# A minibinder against holo-[acyl-carrier-protein] synthase

The target was an actinomycete holo-[acyl-carrier-protein] synthase, the enzyme that attaches the phosphopantetheine arm to acyl carrier protein. Its site was a largely hydrophobic face of β-strands, bordered by helices and loops, against which a 63-residue binder laid its two helices. All structures and binding outcomes here were computed, and none was measured.

Target sequence: MPEPVADPDPGRSGGGPDSTPLERAAGVGVDVVGVSAFAAQLAEPGTRFARVFTPGERRAARRGGRSASQEAQGLAARWAAKEAVLKAWSSTRYGHPEDVDPAAVDLREIEVVSDAWGRPAVRLHGAVAAALVGRQVLLSLSHDPDADVALAFVVLQEA

Starting binder, the first running best: MNDYKSLKELLKEALEYVEFFIAILEEKSKKGGGDKPVKFLLEFYRSQEEAIKELLRKLDEKS

Co-folded model of the target and the binder:
């Protein structure tokens, strides 16, 4: 016989079967990147973005005869995703000793990948993967060419 | 294939999450009295809230 449904406790520890995606979130991060400004920074000699993207991310941004504008948009979205992950992660660690200095994070360890249908996701590597073991990273991306922005929204959930 | 959210829809969803965390942290601030981690997290999420609302406002101006 099914037991009566227990009312879920509204709170951060409410990870029961009736919890909403919002109630399961351990932290969130949002990052907005101006695409034209990003493209200008990417093109600068000695750009700080030279070591931010994996070979796979660079190939994905150039895939299929994309224009320089489309490539910049794809890389801006991936940059926004990495920043959103850092923001979401930092919010879960505030008040605790730093496990990883955000300025020392190898952003290639936060890799944006896509499935066969173009749906974006985050693959973690190295020290970042170890630090986030037991957490699920949910990524949503969007862009608006008229507004000249790319947006990433990350939700960290307890596994 | 799959429906990707528009920028406006994604911003509204992100805002809901951010405001949820702000509400929780505001309650802790009332009870915690001088807790620096809570204060810094409030500033962190309020900064994100402001950025989201600004972009939503700009998108509404184009419609």
């Amino acid at each position: 016989m099914p037991e009566p449904v227990a009312d879920p406790d509204p709170g951060r520890s409410g990870g029961g079967p009736d919890s909403t995606p919002l109630e399961r979130a351990a932290g969130v991060g949002v990052d907005v990147v101006g695409v034209s400004a990003f493209a200008a920074q990417l093109a600068e000699p000695g750009t700080r973005f030279a070591r931010v993207f994996t070979p796979g991310e660079r190939r994905a941004a150039r895939r299929g005869g994309r224009s320089a504008s489309q490539e910049a948009q794809g890389l801006a979205a991936r940059w926004a995703a990495k920043e959103a992950v850092l923001k979401a992660w930092s919010s879960t660690r505030y008040g605790h000793p730093e496990d990883v200095d955000p300025a020392a994070v190898d952003l290639r360890e936060i890799e944006v990948v896509s499935d066969a249908w173009g749906r974006p996701a985050v693959r973690l590597h190295g020290a970042v993967a170890a630090a986030l073991v037991g957490r699920q990273v949910l990524l949503s991306l969007s862009h608006d060419p008229d507004a000249d922005v790319a947006l990433a929204f990350v939700v960290l959930q307890e596994a | 294939m799959n429906d990707y959210k528009s920028l406006k829809e994604l911003l509204k969803e992100a805002l809901e999450y951010v405001e949820f965390f702000i509400a929780i942290l505001e309650e802790k601030s009332k009870k915690g009295g001088g807790d620096k981690p809570v204060k810094f997290l409030l500033e962190f999420y309020r900064s994100q809230e402001e950025a989201i609302k600004e972009l939503l406002r700009k998108l509404d101006e184009k419609s």

## The first helix and the strand face

The first mutant changed binder tyrosine 4 to phenylalanine, leucine 10 to methionine and tyrosine 17 to phenylalanine. Tyr4 had hydrogen-bonded to the target's backbone from Trp117 to Arg119, Leu10 had covered target Ser140 to Ser142, Leu151 and Phe153, and Tyr17 had lain against target Pro21, Leu22, Ala25, Val28, Phe153 and Val155. Carrying these mutations, the binder was greatly impaired in predicted binding. It could not be placed reliably, and no one mutation could be blamed.

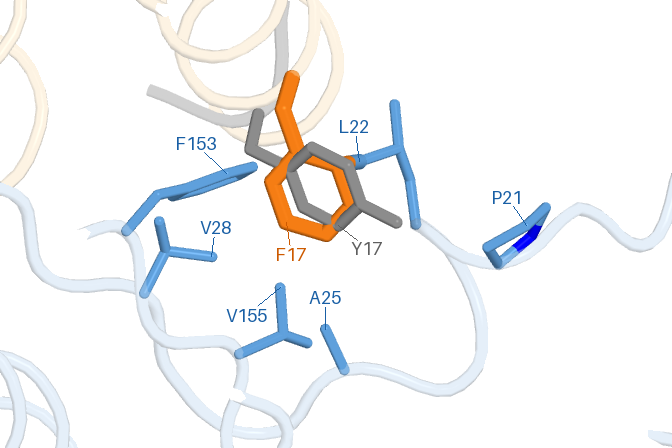
Tyrosine 17 to phenylalanine near target Leu22, Val28 and Phe153, with the old side chain gray, the new one orange and target residues blue. Here and below, any dashes link polar atoms that lie close in one sampled model; the text follows the consensus of the predictions, so the two can differ.

Binder tyrosine 17 to alanine came next, alone, at that same broad patch. Predicted binding dropped. The model found no dependable placement, suggesting that a large side chain was needed to link the target's Leu22 helix to its strands.

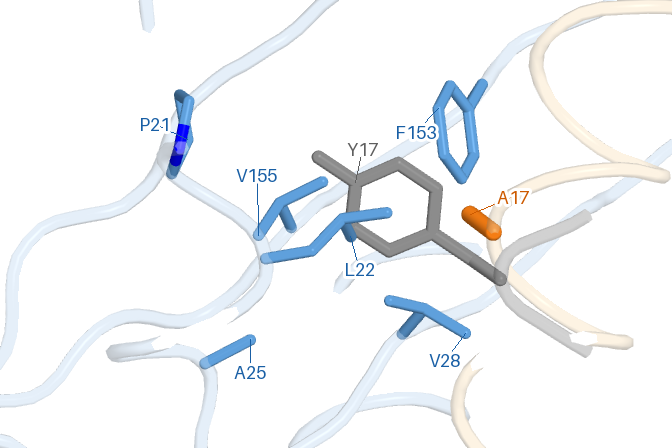
Tyrosine 17 to alanine, with target Leu22, Ala25, Val28 and Phe153.

Alanine 51 to glutamine altered a position in the binder's second helix that had no steady contact. Compared with the running best, it was predicted to enhance affinity, and it was kept. Gln51 made no lasting contact either, and binder Tyr4 lost its hydrogen bond and packing with target Arg119, so the contacts did not explain the gain.

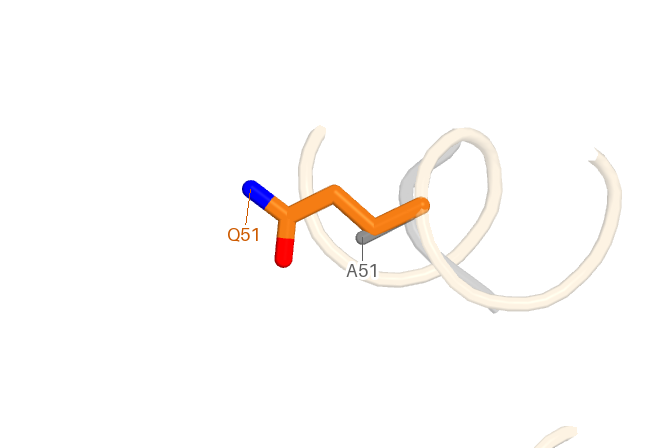
Alanine 51 to glutamine, with no target residue close enough to draw.

Alanine 14 to tyrosine replaced a binder methyl group resting on target Phe153. The mutant was expected to bind far less readily. No trustworthy complex emerged, probably because the ring could not fit where the helix ran close to the strands.

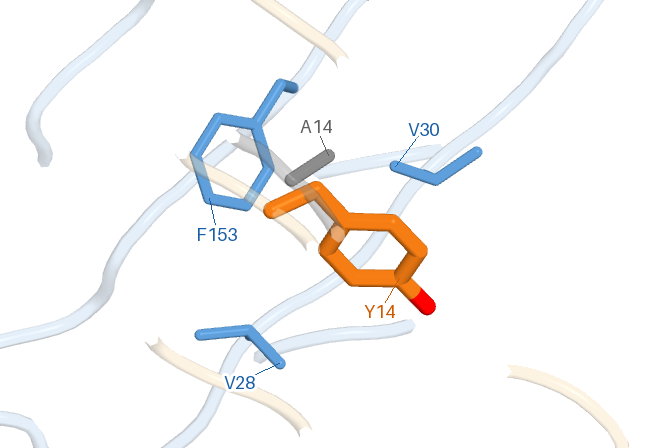
Alanine 14 to tyrosine, with target Val28, Val30 and Phe153.

## The flanks of the site

Binder phenylalanine 21 to methionine was paired with alanine 23 to serine. Phe21 had covered target Ala25, Ala26, Gly27 and Val28, while Ala23 had no regular partner. The pair made the binder bind worse in the model. Met21 reached only target Val28, whose backbone gained a hydrogen bond from binder Tyr45, and Ser23 stayed clear. A flat ring may have covered this stretch of small residues better than a flexible chain.

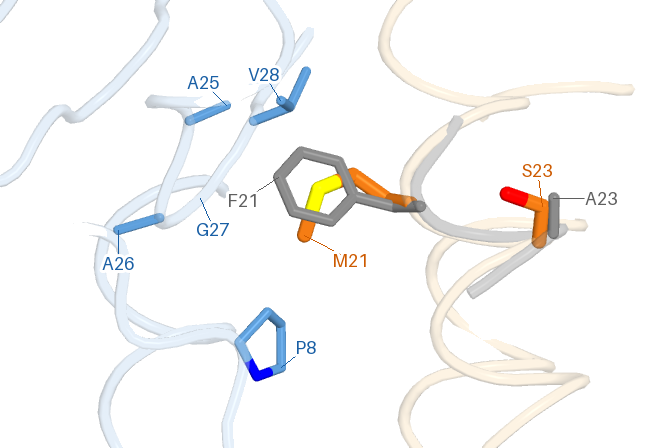
Phenylalanine 21 to methionine and alanine 23 to serine, with target Ala25 to Val28.

Proline 37 to alanine changed a residue early in the binder's second helix that touched target Tyr94. This mutant was impaired in predicted binding. Ala37 still touched Tyr94, so the contacts offered no explanation.

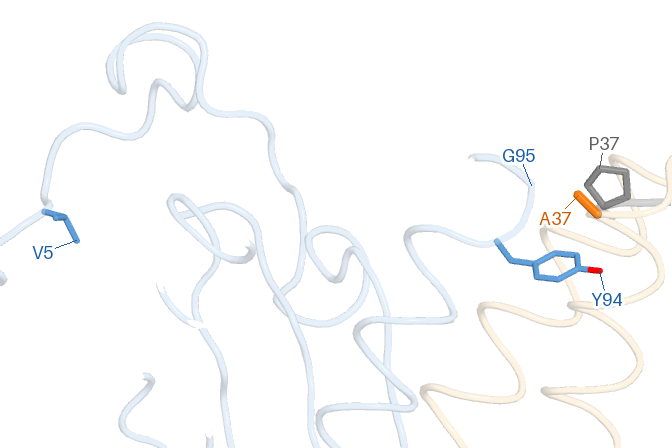
Proline 37 to alanine, with target Tyr94 and Gly95.

Binder leucine 7 to phenylalanine, lysine 28 to phenylalanine and proline 37 to valine came together. Leu7 had made a backbone hydrogen bond to target Ser142 and nestled among target Asp144, Val149 and Leu151. Pro37 had met target Tyr94, and Lys28 had no steady contact. Computed binding fell sharply, and the binder's position became uncertain. Crowding at position 7 was one possible cause.

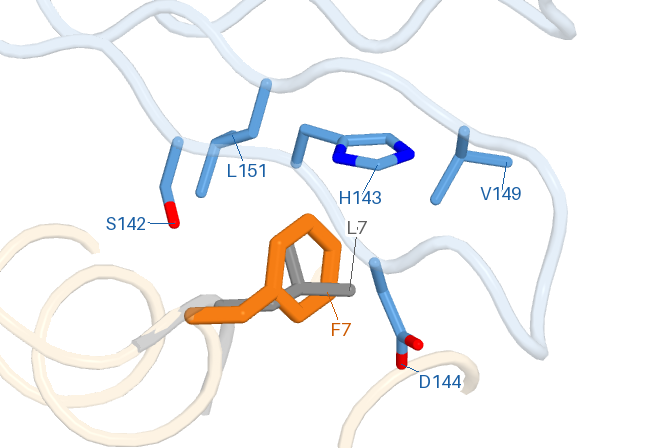
Leucine 7 to phenylalanine, with target Ser142, Asp144, Val149 and Leu151.

The next mutant combined binder leucine 11 to alanine, phenylalanine 20 to tyrosine and lysine 36 to proline. Leu11 had pressed on target Leu151, Phe20 had met target Leu22, and Lys36 had grazed target Tyr94. The set was predicted to enhance affinity and became the running best. Tyr20 kept Leu22 and added target Glu23, while Ala11 only brushed Leu151 and Pro36 made no steady contact. Binder Leu7, Phe44 and Gln51 gained packing on target Ser142, Ser90 and Val32, respectively. The hydroxyl may have suited the polar rim, and proline often suits the start of a helix, but neither was tested alone.

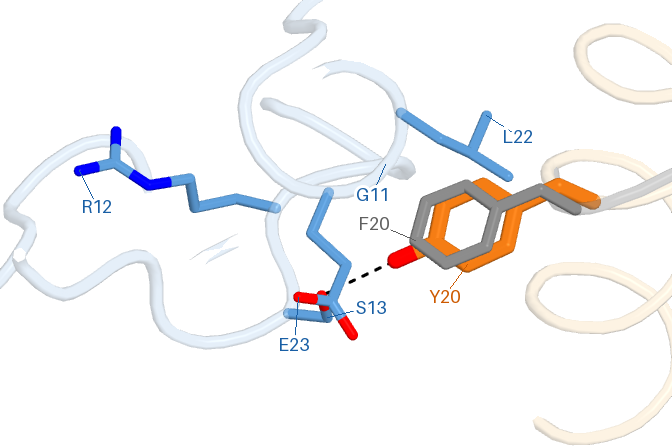
Phenylalanine 20 to tyrosine, with target Leu22 and Glu23.

Binder serine 6 to valine, glutamate 13 to serine and phenylalanine 40 to alanine followed. Ser6 had skimmed target Ser142, Glu13 had lain on target Phe153, and Phe40 by then had no steady contact. The binder was expected to bind much less readily. Val6 still only skimmed Ser142, Ser13 nearly let go of Phe153, and Ala40 met target Tyr94. Binder Lys5 lost its backbone hydrogen bond to Ser142, and binder Phe44 left target Ser90. Several small losses may have added up.

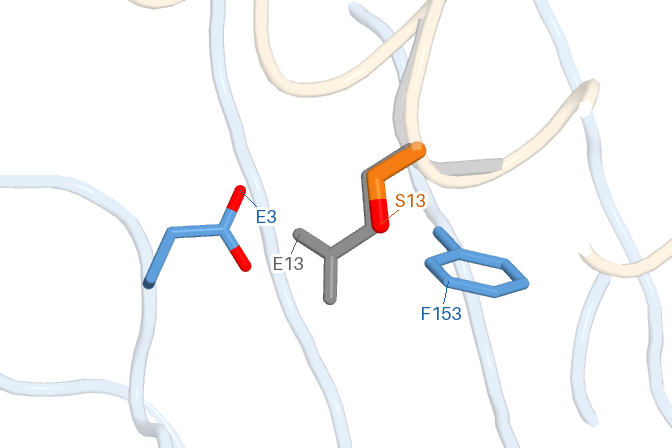
Glutamate 13 to serine, with target Glu3 and Phe153.

Binder tyrosine 17 to leucine, phenylalanine 21 to alanine and proline 37 to valine altered the contacts with the target's Leu22 patch, Ala25 to Val28 stretch and Tyr94, respectively. Together they made predicted binding far worse. No reliable complex was found, plausibly because two neighbouring aromatic rings went at once.

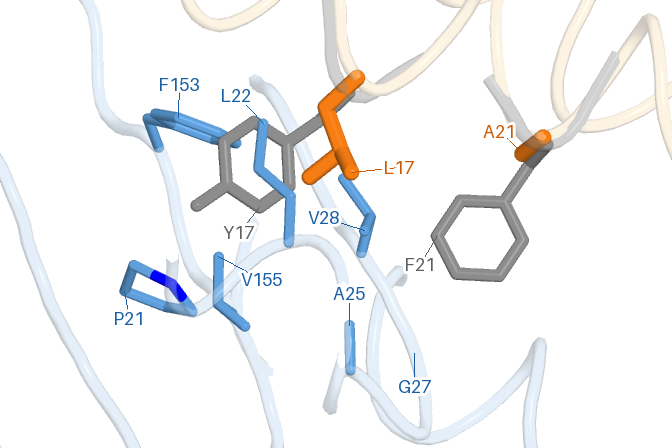
Tyrosine 17 to leucine and phenylalanine 21 to alanine, with target Leu22, Ala25, Val28 and Phe153.

## Around the target's Ser142 strand

Binder leucine 7 to isoleucine was combined with proline 37 to alanine. Leu7 had sat among target Ser142, Asp144, Val149 and Leu151, and Pro37 against target Tyr94. Carrying both, the binder was improved in predicted binding and became the running best. Ile7 kept those partners and the backbone hydrogen bond, and added target His143. Ala37 moved to target Gly95, and binder Leu55 gained target Leu151. Since Ala37 alone had been unfavorable in an earlier design, a closer fit of isoleucine seemed the likelier cause, although Ala37 now had a new neighbour in Pro36.

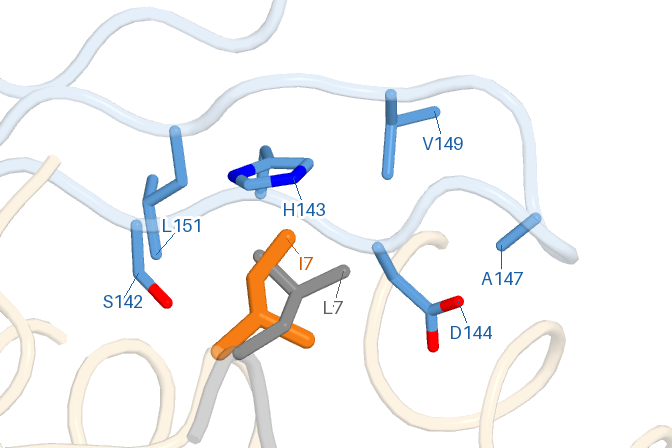
Leucine 7 to isoleucine, with target Ser142, His143, Asp144, Val149 and Leu151.

Serine 6 to glutamine lengthened a binder side chain that had only grazed target Ser142. Modelled binding dropped. Gln6 made no firmer contact and the binder shifted, bringing its Tyr4 onto target Asp144 and its Ala37 onto target Tyr94. A small residue may have helped the first helix seat itself.

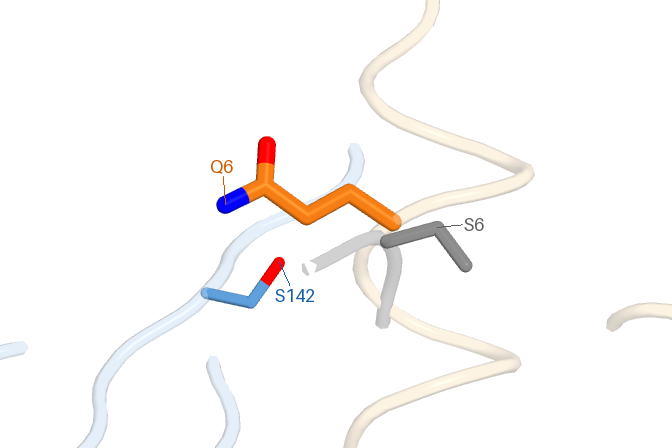
Serine 6 to glutamine, with target Ser142.

Leucine 10 to alanine shortened the binder residue spanning target Ser140 to Ser142, Leu151 and Phe153. It was predicted to reduce affinity. Ala10 hardly reached the strands, and binder Ile7 lost its backbone hydrogen bond to Ser142. Binder Met1 found target Leu141, and binder Asp3 found target Ser142 and His143, but these contacts apparently could not replace leucine's hydrophobic bulk.

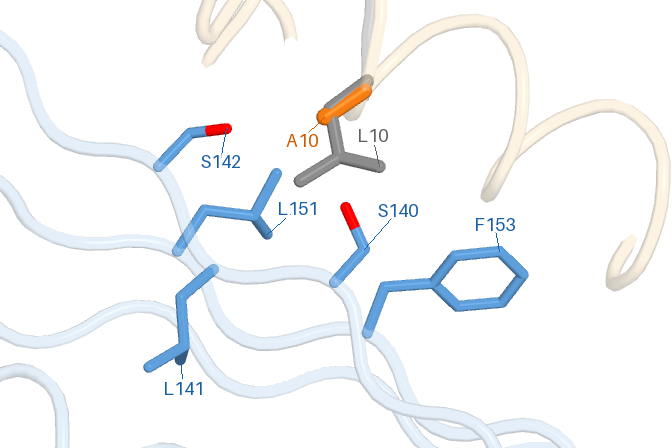
Leucine 10 to alanine, with target Ser140, Ser142, Leu151 and Phe153.

Leucine 10 to alanine returned with binder phenylalanine 21 to methionine and isoleucine 24 to serine. Leu10 had covered the same strands and Phe21 target Ala25 to Val28, while Ile24 had no steady contact. The mutant was expected to bind far less readily. Ala10 again scarcely touched, Met21 held only Val28, and Ser24 stayed clear. Binder Tyr4 gained a hydrogen bond to target Trp117's backbone, and binder Ala37 met target Tyr94. Thinner packing at both ends of the helix probably compounded the loss.

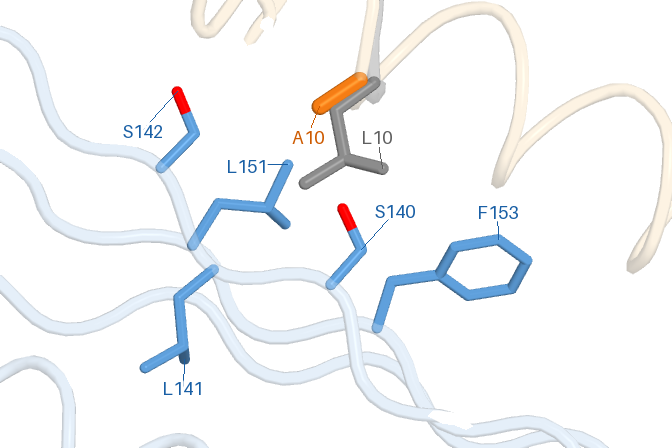
Leucine 10 to alanine, one of three mutations, with target Ser140 to Ser142, Leu151 and Phe153.

Binder tyrosine 4 to phenylalanine came with valine 18 to isoleucine and leucine 41 to proline. Tyr4 now rested only on target Arg119, Val18 had brushed target Val28 and Val30, and Leu41 had met target Ser91 and Tyr94. The set left predicted binding about the same and was not kept. Phe4 added target Gly118, binder Ile18 and Gln48 packed against Val30, and Pro41 lost Ser91. Gains may have offset losses, and the Tyr4 hydroxyl appeared dispensable by this stage.

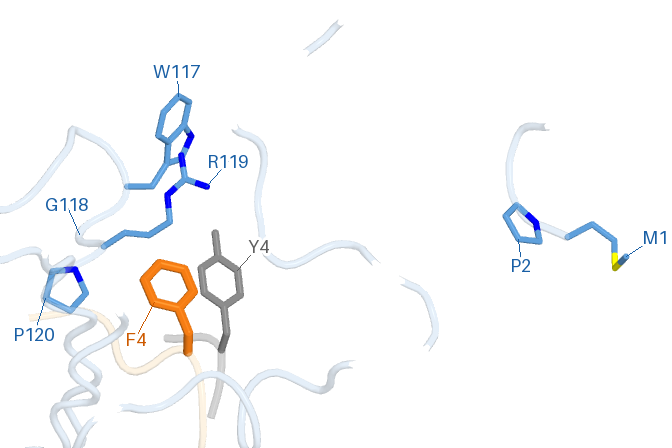
Tyrosine 4 to phenylalanine, with target Trp117 to Pro120.

## The edges of the interface

Binder lysine 28 to glutamate and lysine 39 to glutamate reversed two charges that had no steady contacts. The mutant was essentially unchanged in predicted binding and was set aside. Glu28 touched target Pro10 and Glu39 found no partner, suggesting that charge mattered little here.

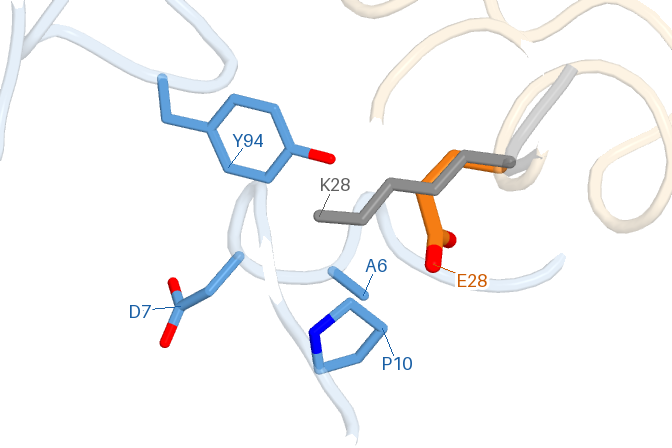
Lysine 28 to glutamate, with target Asp7, Pro10 and Tyr94.

Binder phenylalanine 21 to methionine was next joined by aspartate 35 to serine. Phe21 had spanned target Ala25 to Val28, and Asp35 lay in a loop without steady contact. Computed binding dropped. Met21 kept Ala25 and Val28 but missed Ala26 and Gly27, and Ser35 stayed clear. Reduced coverage again may have contributed.

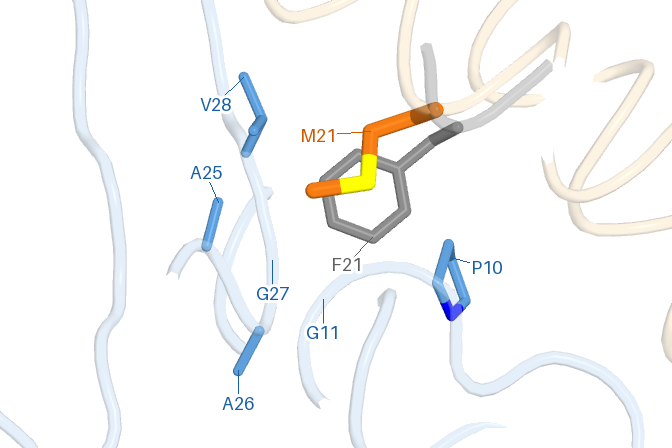
Phenylalanine 21 to methionine, with target Ala25 to Val28.

Another mutant paired phenylalanine 21 to methionine, at that same stretch, with binder isoleucine 52 to valine, where Ile52 had touched target Val30. The pair was predicted to roughly preserve affinity, and the running best stood. Met21 met target Gly11 and Val28, Val52 kept Val30, and binder Asp3 formed a salt bridge with target Arg119. Methionine could thus be tolerated, perhaps because the new contacts compensated.

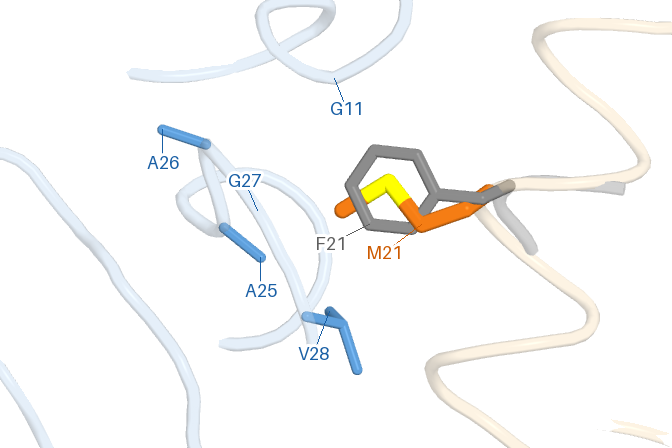
Phenylalanine 21 to methionine, with target Gly11 and Ala25 to Val28.

Binder phenylalanine 40 to tyrosine, leucine 55 to phenylalanine and lysine 62 to arginine came together. Phe40 had no steady contact, Leu55 had rested on target Val149 and Leu151, and Lys62 on target Asp146 and Ala147. The mutant was expected to bind less readily. Binder Tyr40 and Ala37 reached target Tyr94, Phe55 added target Val32, and binder Ile7 added target Ala150. However, Arg62 lost Asp146, and binder Lys58 lost its hydrogen bond to Ala147's backbone. A looser hold on that loop may have outweighed the extra packing.

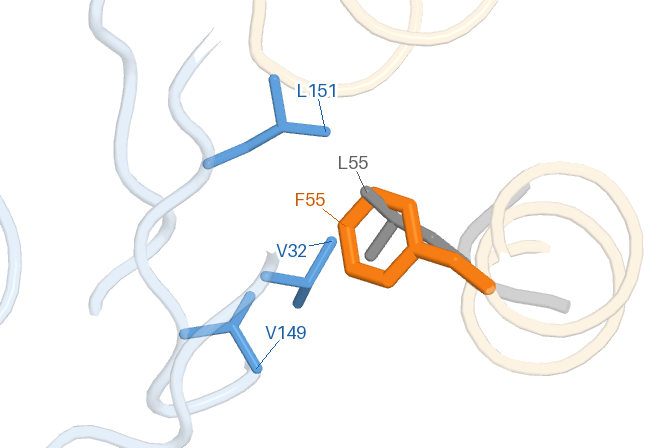
Leucine 55 to phenylalanine, with target Val32, Val149 and Leu151.

## What the target asked of a binder

The best design carried leucine 7 to isoleucine, leucine 11 to alanine, phenylalanine 20 to tyrosine, lysine 36 to proline, proline 37 to alanine and alanine 51 to glutamine. It was predicted to bind far better than the start, with a confidently modelled interface.

Final binder: MNDYKSIKELAKEALEYVEYFIAILEEKSKKGGGDPAVKFLLEFYRSQEEQIKELLRKLDEKS

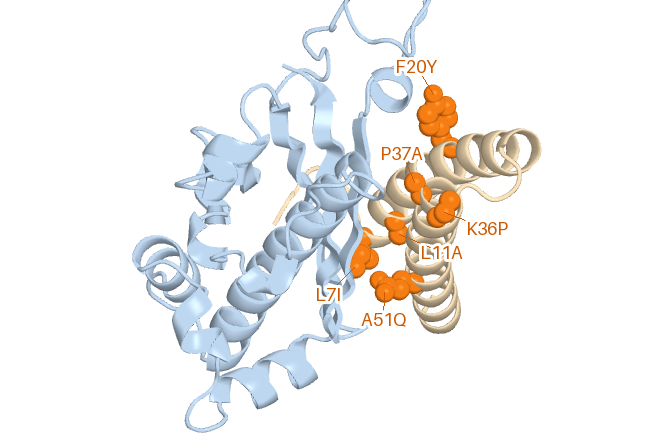
The final complex, with the target pale blue, the binder pale orange and side chains that differ from the start as orange spheres.

The predictions favored a first helix fitted closely to the target's strands. Single mutations supported a hydrophobic side chain the size of Leu10 over target Leu151 and Phe153, a small Ala14 against Phe153, a large Tyr17 between target Leu22 and the strands, and a small Ser6. Combined mutations pointed less firmly to binder Ile7 beside target His143, Tyr20 at target Leu22 and Glu23, and Phe21 across target Ala25 to Val28. The backbones of binder residues 5 and 7 hydrogen-bonded to target Ser142.

On the binder's second helix, the favored model placed Phe44 and Tyr45 around target Ser91, Gln48 and Ile52 at target Val30, Leu55 on target Val149 and Leu151, and Lys58 and Lys62 at the target's Asp146 and Ala147 loop. None of these was tested alone, while Gln51 helped for unclear reasons. The predictions argued against enlarging binder positions 6 and 14, shrinking 10 or 17, and, more tentatively, placing a ring at 7 or adding packing at the expense of the hydrogen bonds to target Ser142 and Ala147.